Biochemist: A binder has to pay for stripping water from a protein surface by matching its greasy, polar and charged groups. How can a nanobody do that on this bacterial DUF2283 domain-containing protein?

The target is: MNDKVRILLSSDSDYEKLVAEIYYEDKFIGLLNQDDGLDCMKIEFPDQNVQENLVLRKVDLAIFEKALKEAKRKISTVSVA

The starting nanobody is: EVQLLESGGGEVQPGGSLRLSCAASGFTISGAVMHWYRQAPGKQREWVSTIGYFGDTDYAESVKGRFTISRDNAKNTLYLQMSSLRAEDTAVYYCARRRLPRGGEDVWGQGTLVTVKP

In silico complex, binder last:
């Protein structure tokens, strides 16, 4: 697992269930939500109003695939428990 | 009105300690992911530490082992305990509630200056 990937679970007022915030090298990549169930998760990317030095809009594909896999794992673990 | 107010900054000698506080009003910090950032003169604001919904913490490599983020939900206050301070830690420190992915809804404090004397 890449040590620079961070997955943080949080409460977001736009969603009913916990979401997973995805970071790489201290920059936000996207938010994974589970309101439609673990079989139909959706990712939301940063909009144009964020400070650009705090987000990452281009990321190595292999890194992103690993980040998504870890985010899905972490959110599934909390939801089952 | 949503506000964050930092305090506790000051001058210290290398190796010293400070505890920064961030009083929140207008929202409850226990339901939010809270962050500390810092900005040295002439540099971009950089991430320092984060505390998540379940109290899980993470730190930038440059501060890991020396800084501790915490919160007191009863006082609605975020803390950053800094120890083993170094000259490179000199910066204005900001607490933040970020409303990702929606920019423009972020809340930042005005900052508190930490100066580590050479």
């Amino acid at each position: 697992m890449n040590d620079k990937v961070r997955i943080l679970l949080s409460s977001d007022s736009d969603y009913e269930k916990l979401v997973a915030e995805i970071y790489y090298e201290d920059k936000f990549i996207g938010l994974l939500n589970q309101d439609d169930g673990l079989d139909c998760m959706k990712i939301e990317f940063p909009d144009q109003n964020v400070q650009e030095n705090l987000v990452l809009r281009k990321v190595d594909l292999a890194i992103f695939e690993k980040a998504l896999k870890e985010a899905k794992r972490k959110i599934s673990t909390v939801s089952v428990a | 009105e949503v506000q964050l107010l930092e305090s506790g900054g000051g001058e210290v000698q290398p190796g010293g300690s400070l505890r920064l506080s961030c009083a929140a009003s207008g929202f409850t910090i226990s339901g939010a992911v809270m962050h500390w950032y810092r900005q040295a003169p002439g540099k971009q604001r950089e991430w320092v530490s984060t505390i998540g919904y379940f109290g899980d913490t993470d730190y930038a490599e440059s501060v890991k082992g020396r800084f501790t983020i915490s919160r007191d939900n009863a006082k609605n206050t975020l803390y950053l305990q800094m120890s083993s301070l170094r000259a490179e830690d000199t910066a204005v420190y900001y607490c933040a509630r970020r409303r990702l992915p929606r920019g423009g809804e972020d809340v930042w404090g005005q900052g508190t200056l930490v100066t580590v004397k050479p």

Structural biologist: The structures and binding outcomes here are computed predictions, not measurements. Numbering runs sequentially along each chain, not by an antibody scheme. Each variant changes the best nanobody so far, the parent sequence, and only improvements carry forward.

Biochemist: Are Gly52 to Thr in CDR2 and Leu100 to Tyr in CDR3 likely to strengthen binding?

Structural biologist: No, they are predicted to weaken it. Both add bulk, but neither the starting nanobody nor this variant docks convincingly, so contacts cannot say why.

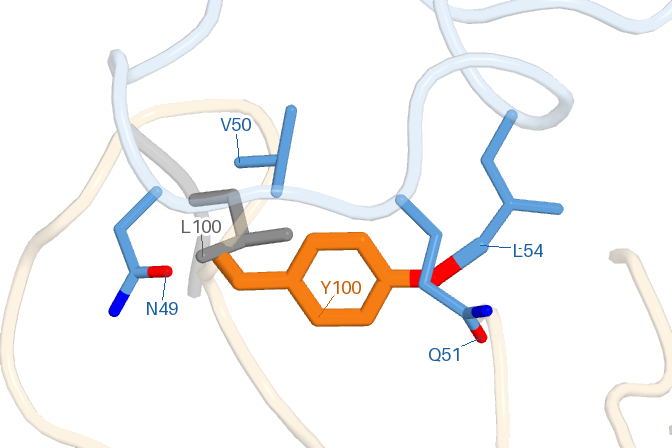
Leu100 to Tyr near target Asn49, Val50 and Leu54, with the old binder laid onto the new pose, the old side chain gray, the new orange and target residues blue. In every panel, a dashed line is a polar contact in that particular model; the description keeps to bonds found in a majority of the models.

Biochemist: Should Gly31 to Leu in CDR1 with Gly103 to Pro in CDR3 be avoided?

Structural biologist: Not necessarily; the pair is predicted to be neutral. Replacing glycines generally stiffens loops, but no clear binding mode emerges, and the parent sequence stays.

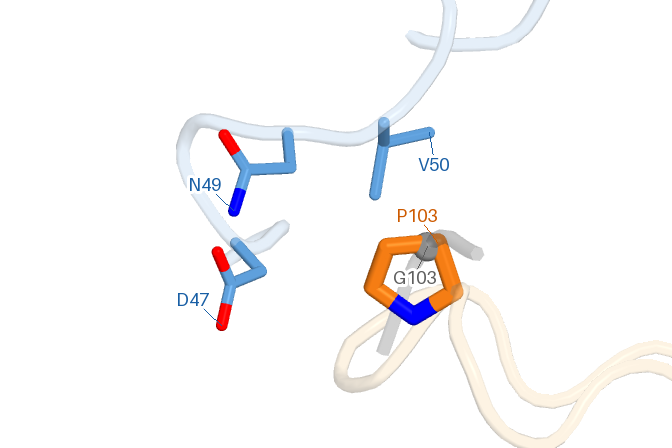
Gly103 to Pro near target Asp47, Asn49 and Val50.

Biochemist: I'm tempted to drop Thr50 to His in CDR2 with Leu100 to Ala. Would I miss a better binder?

Structural biologist: No, predicted binding declines. Alanine offers less nonpolar surface and histidine adds a ring, but without a reliable placement the cause is open.

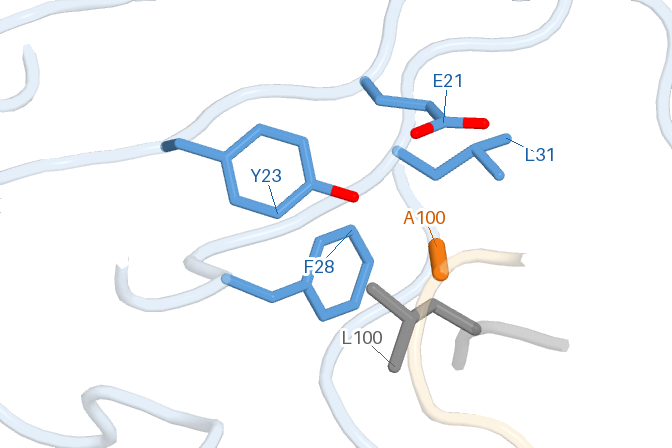
Leu100 to Ala near target Tyr23, Phe28 and Leu31.

Biochemist: Are Asp58 to Ser in CDR2 and Arg98 to Leu in CDR3 likely to help?

Structural biologist: Yes, predicted binding improves, and this becomes the parent sequence. The nanobody now settles into place, with Ser58 against target Arg6 and Leu98 against target Leu54. Leucine plausibly suits that greasy neighbor better than arginine does, though either change could be responsible.

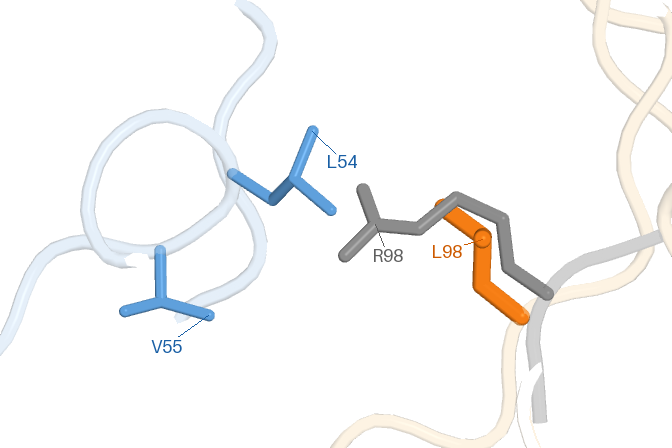
Arg98 to Leu near target Leu54 and Val55.

Biochemist: Should I avoid Ser58 to Gly with Leu100 to Thr?

Structural biologist: Yes, modelled binding drops, and the placement becomes uncertain. In the parent sequence, Leu100 nestles among target Phe28, Val50, Leu54 and Val55, with a backbone-to-backbone hydrogen bond to target Asp47. Threonine may be too small and polar there, while glycine removes the side chain beside target Arg6.

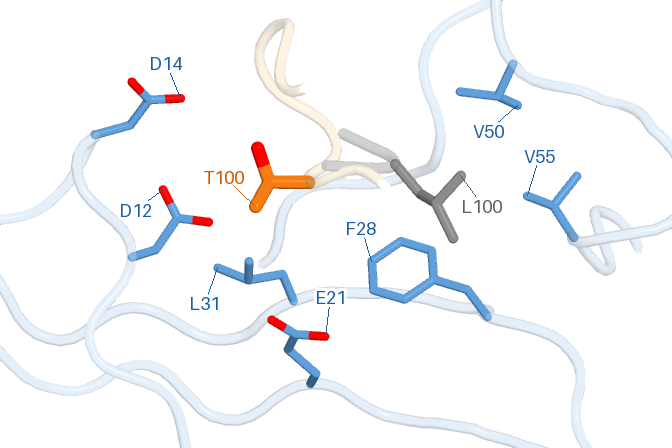
Leu100 to Thr near target Phe28, Val50 and Val55.

Biochemist: Would dropping Arg102 to Met with Gly103 to Gln mean missing a better binder?

Structural biologist: No, binding is expected to decline. Arg102 in CDR3 forms a salt bridge with target Asp14, and the Gly103 backbone hydrogen-bonds to target Asp47. Uncharged methionine cannot keep that bridge, which may be partly why the variant has no settled position.

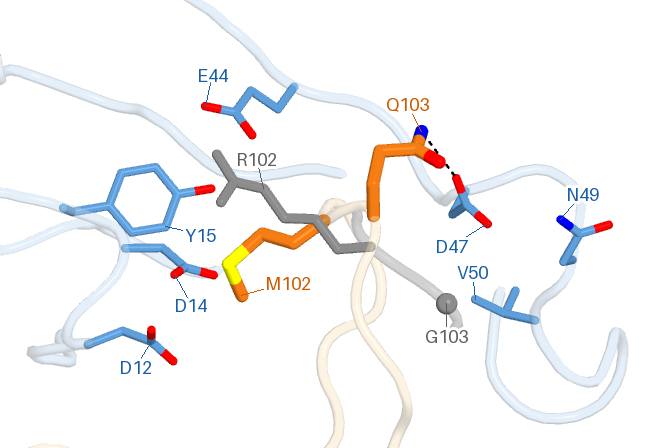
Arg102 to Met and Gly103 to Gln near target Asp14, Asp47 and Asn49.

Biochemist: Is Val33 to Tyr in CDR1 with Arg102 to Tyr likely to strengthen binding?

Structural biologist: No, it is predicted to weaken it greatly, leaving no dependable pose. Val33 fits against target Leu8, Ser10 and Glu21, where a ring may be too large, and Tyr102 lacks the charge that pairs with target Asp14.

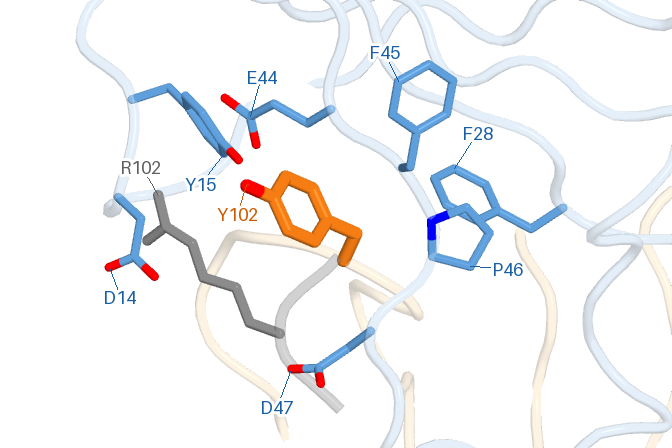
Arg102 to Tyr near target Asp14, Tyr15 and Glu44.

Biochemist: Should His35 to Val in CDR1 with Tyr53 to Ser in CDR2 be avoided?

Structural biologist: Yes, computed binding falls sharply. His35 touches and hydrogen-bonds to target Tyr23. Tyr53 lies against target Leu9, Ser10, Ser11 and Leu18, pairing backbones with that Leu9. The variant's own contacts are uncertain, but valine's side chain cannot hydrogen-bond, and serine presumably covers much less surface.

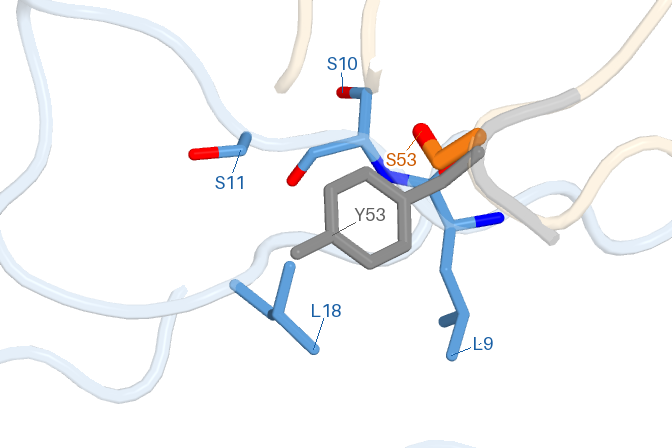
Tyr53 to Ser near target Leu9, Ser10, Ser11 and Leu18, with the variant laid onto the earlier pose.

Biochemist: I'm tempted to skip Ser58 to Thr with Gly103 to Thr. Would I lose a better binder?

Structural biologist: No, predicted binding declines. Branched threonines might crowd the places where Ser58 meets target Arg6 and Gly103 meets target Asp47, but the variant is placed too uncertainly to tell.

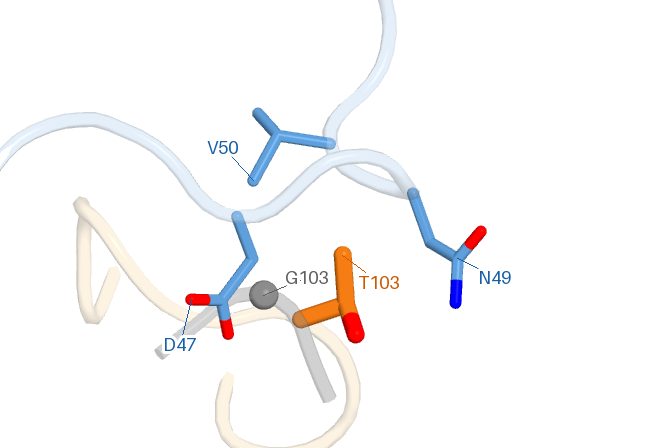
Gly103 to Thr near target Asp47, Asn49 and Val50.

Biochemist: Are Leu98 to Ile and Arg102 to Asn likely to tighten binding?

Structural biologist: No, the prediction is weaker binding, with no clear docking. Isoleucine reshapes the side chain that meets target Leu54. Asparagine is polar but short and neutral, so losing the bridge to target Asp14 is again a suspect.

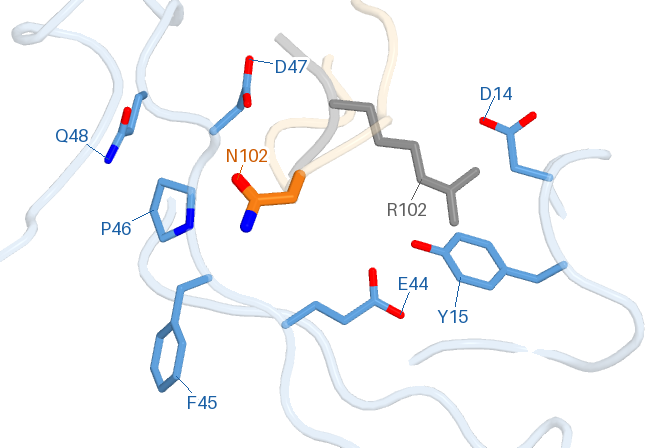
Arg102 to Asn near target Asp14, Tyr15 and Glu44.

Biochemist: Should I steer clear of Leu98 to Asp with Arg99 to Tyr?

Structural biologist: Yes, modelled binding drops steeply, and the pose is unresolved. Arg99 in CDR3 forms salt bridges with target Asp12 and Asp14. Tyrosine removes that charge, while aspartate puts an acid where leucine meets target Leu54. Both look costly.

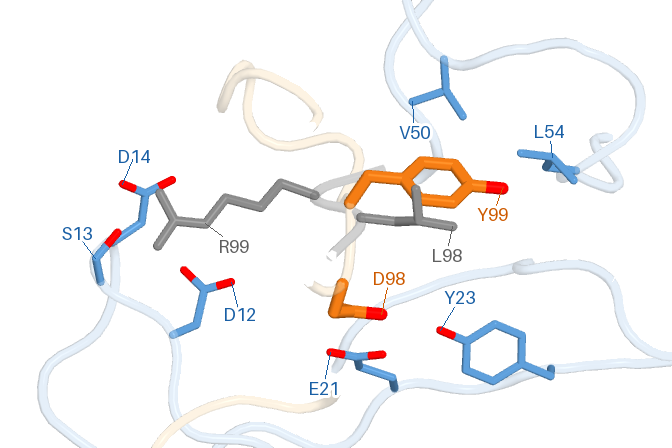
Arg99 to Tyr and Leu98 to Asp near target Asp12, Asp14 and Leu54.

Biochemist: If I drop Leu98 to Asp with Arg99 to Trp, do I miss a better binder?

Structural biologist: No, predicted binding is below that of the parent sequence. Tryptophan cannot replace the salt bridges to the target's aspartates either, and docking is again unreliable. Both variants carry Asp98, so neither isolates the cost of losing arginine.

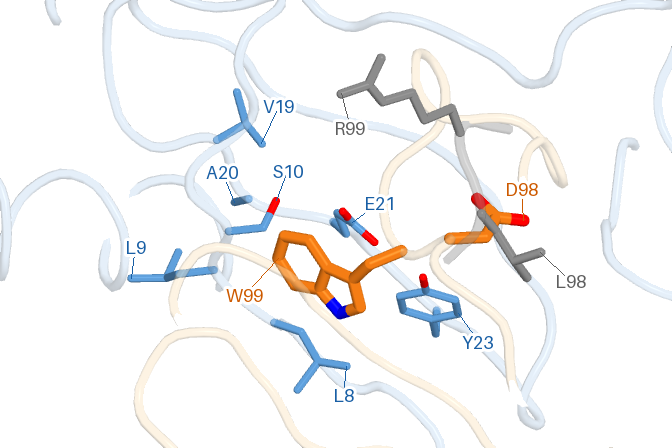
Arg99 to Trp and Leu98 to Asp, with the variant laid onto the earlier pose and target Leu8, Glu21 and Tyr23 drawn.

Biochemist: Are Ser58 to Ala and Tyr59 to Trp in CDR2 likely to strengthen binding?

Structural biologist: No, they are predicted to be neutral and are not kept. Ala58 still rests against target Arg6, which Tyr59 only grazes, and Trp59 finds no steady partner. The His35 hydrogen bond to target Tyr23 disappears, suggesting that neither it nor the Ser58 hydroxyl is indispensable.

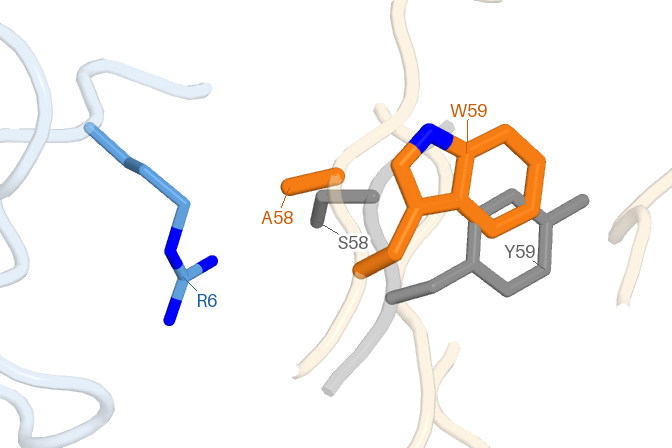
Ser58 to Ala and Tyr59 to Trp near target Arg6.

Biochemist: Should Leu100 to Val with Gly103 to Leu be avoided?

Structural biologist: Yes, computed binding is far weaker, with no trustworthy placement. Valine may not reach across the patch around target Phe28 and Val50 as leucine does, and Leu103 may crowd the loop beside target Asp47.

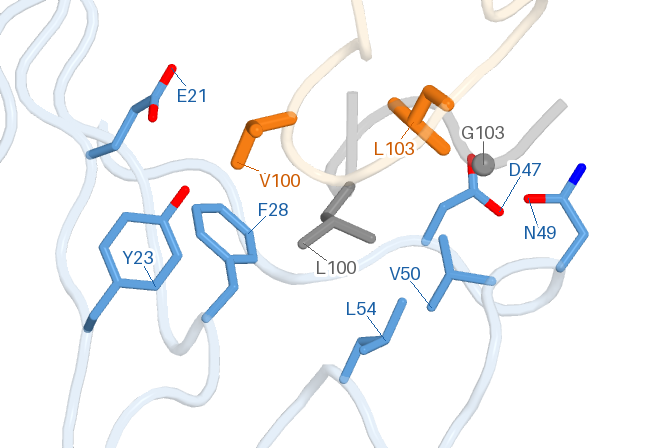
Leu100 to Val and Gly103 to Leu near target Phe28, Asp47 and Val50.

Biochemist: I'm tempted to drop Pro101 to Ile with Gly103 to Pro, both in CDR3. Would I miss a better binder?

Structural biologist: Yes, it is predicted to bind better and becomes the parent sequence. Ile101 keeps proline's contacts with target Phe28, Leu31 and Glu44. Pro103 trades glycine's backbone hydrogen bond for packing against target Asp47 and Asn49, and Ser58 gains a hydrogen bond to target Arg6. Moving the proline may shape the loop more favorably. Pro103 also appears in an earlier neutral pair, so it cannot take sole credit.

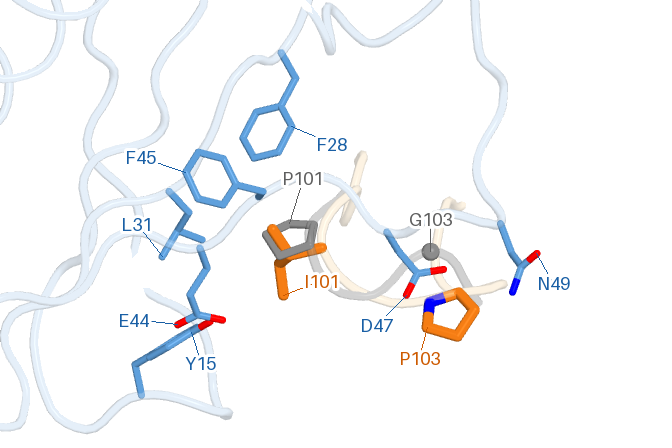
Pro101 to Ile and Gly103 to Pro near target Phe28, Leu31, Glu44, Asp47 and Asn49.

Biochemist: Are Ala32 to Leu in CDR1 and Gly52 to Ala likely to strengthen binding?

Structural biologist: Yes, the predicted gain is large, and both enter the parent sequence. Gly52 only brushes target Leu8 and Leu9, whereas Ala52 packs against that Leu8, perhaps filling a small gap. Leu32, like alanine, skims target Ser10 and Ser11, and now Asp12 too. The Gly31 backbone gains a hydrogen bond to target Ser11, while Thr50 loses its contact with target Leu8. The two changes' contributions cannot be separated.

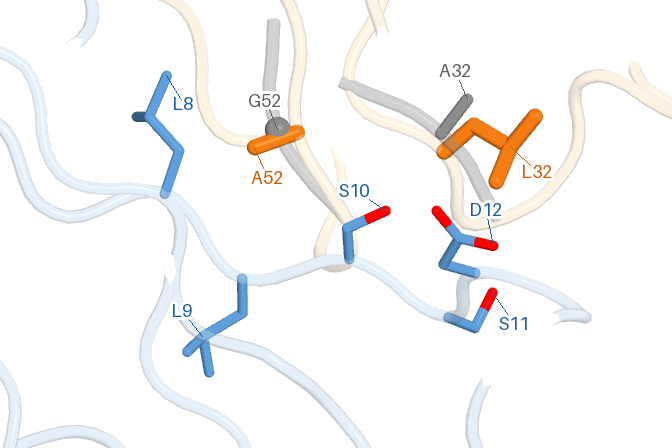
Ala32 to Leu and Gly52 to Ala near target Leu8 through Asp12.

Biochemist: Should Tyr53 to Phe with Leu100 to Tyr be avoided?

Structural biologist: Yes, predicted binding drops. Phe53 keeps tyrosine's contacts. Tyr100 holds on to target Phe28 and Asp47, but gives up Val50, Leu54 and Val55 there to touch and hydrogen-bond to target Tyr23, which loses its bond to binder His35. Leu98 picks up packing with target Leu54, and Pro103 with target Val50, apparently without making up for what Leu100 provides.

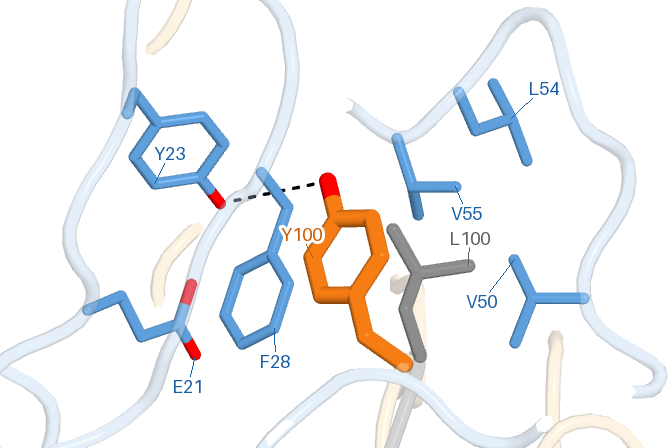
Leu100 to Tyr near target Tyr23, Phe28, Val50, Leu54 and Val55.

Biochemist: Which design comes out best overall?

Structural biologist: The one carrying Leu32, Ala52, Ser58, Leu98, Ile101 and Pro103. It is predicted to bind far better than the start, with moderate confidence in the interface.

Its sequence is: EVQLLESGGGEVQPGGSLRLSCAASGFTISGLVMHWYRQAPGKQREWVSTIAYFGDTSYAESVKGRFTISRDNAKNTLYLQMSSLRAEDTAVYYCARLRLIRPGEDVWGQGTLVTVKP

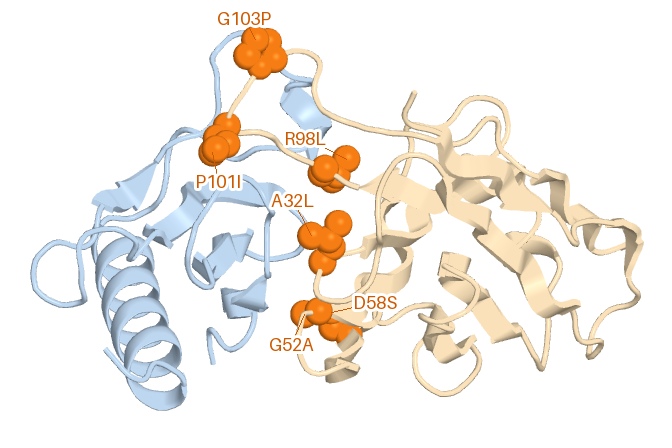
The whole final complex, with the target pale blue, the binder pale orange and side chains that differ from the start as orange spheres.

Biochemist: So what does this target want from a binder?

Structural biologist: The predictions favor a CDR3 with a greasy center flanked by positive charges. Leu100 and Ile101 cover the patch around target Phe28, Arg99 pairs with target Asp12 and Asp14, and Arg102 shares that Asp14. Pro103 rests on target Asp47 and Asn49.

They also favor compact nonpolar residues, Val33 and Ala52, against target Leu8, and an aromatic ring at binder position 53, with the Gly31 and Tyr53 backbones bonding to target Ser11 and Leu9. His35 meets target Tyr23. Untested support comes from Phe54 on target Leu9 and Val78, framework Tyr37 and Trp108 on target Leu54, and framework Trp47 on target Arg6 and Asp26.

Because the changes come in pairs, individual rules are inferences. Still, the predictions argue against losing either of those arginines, putting an acid at binder position 98, shrinking His35 and Tyr53 together, or swapping Leu100 for a smaller residue or tyrosine.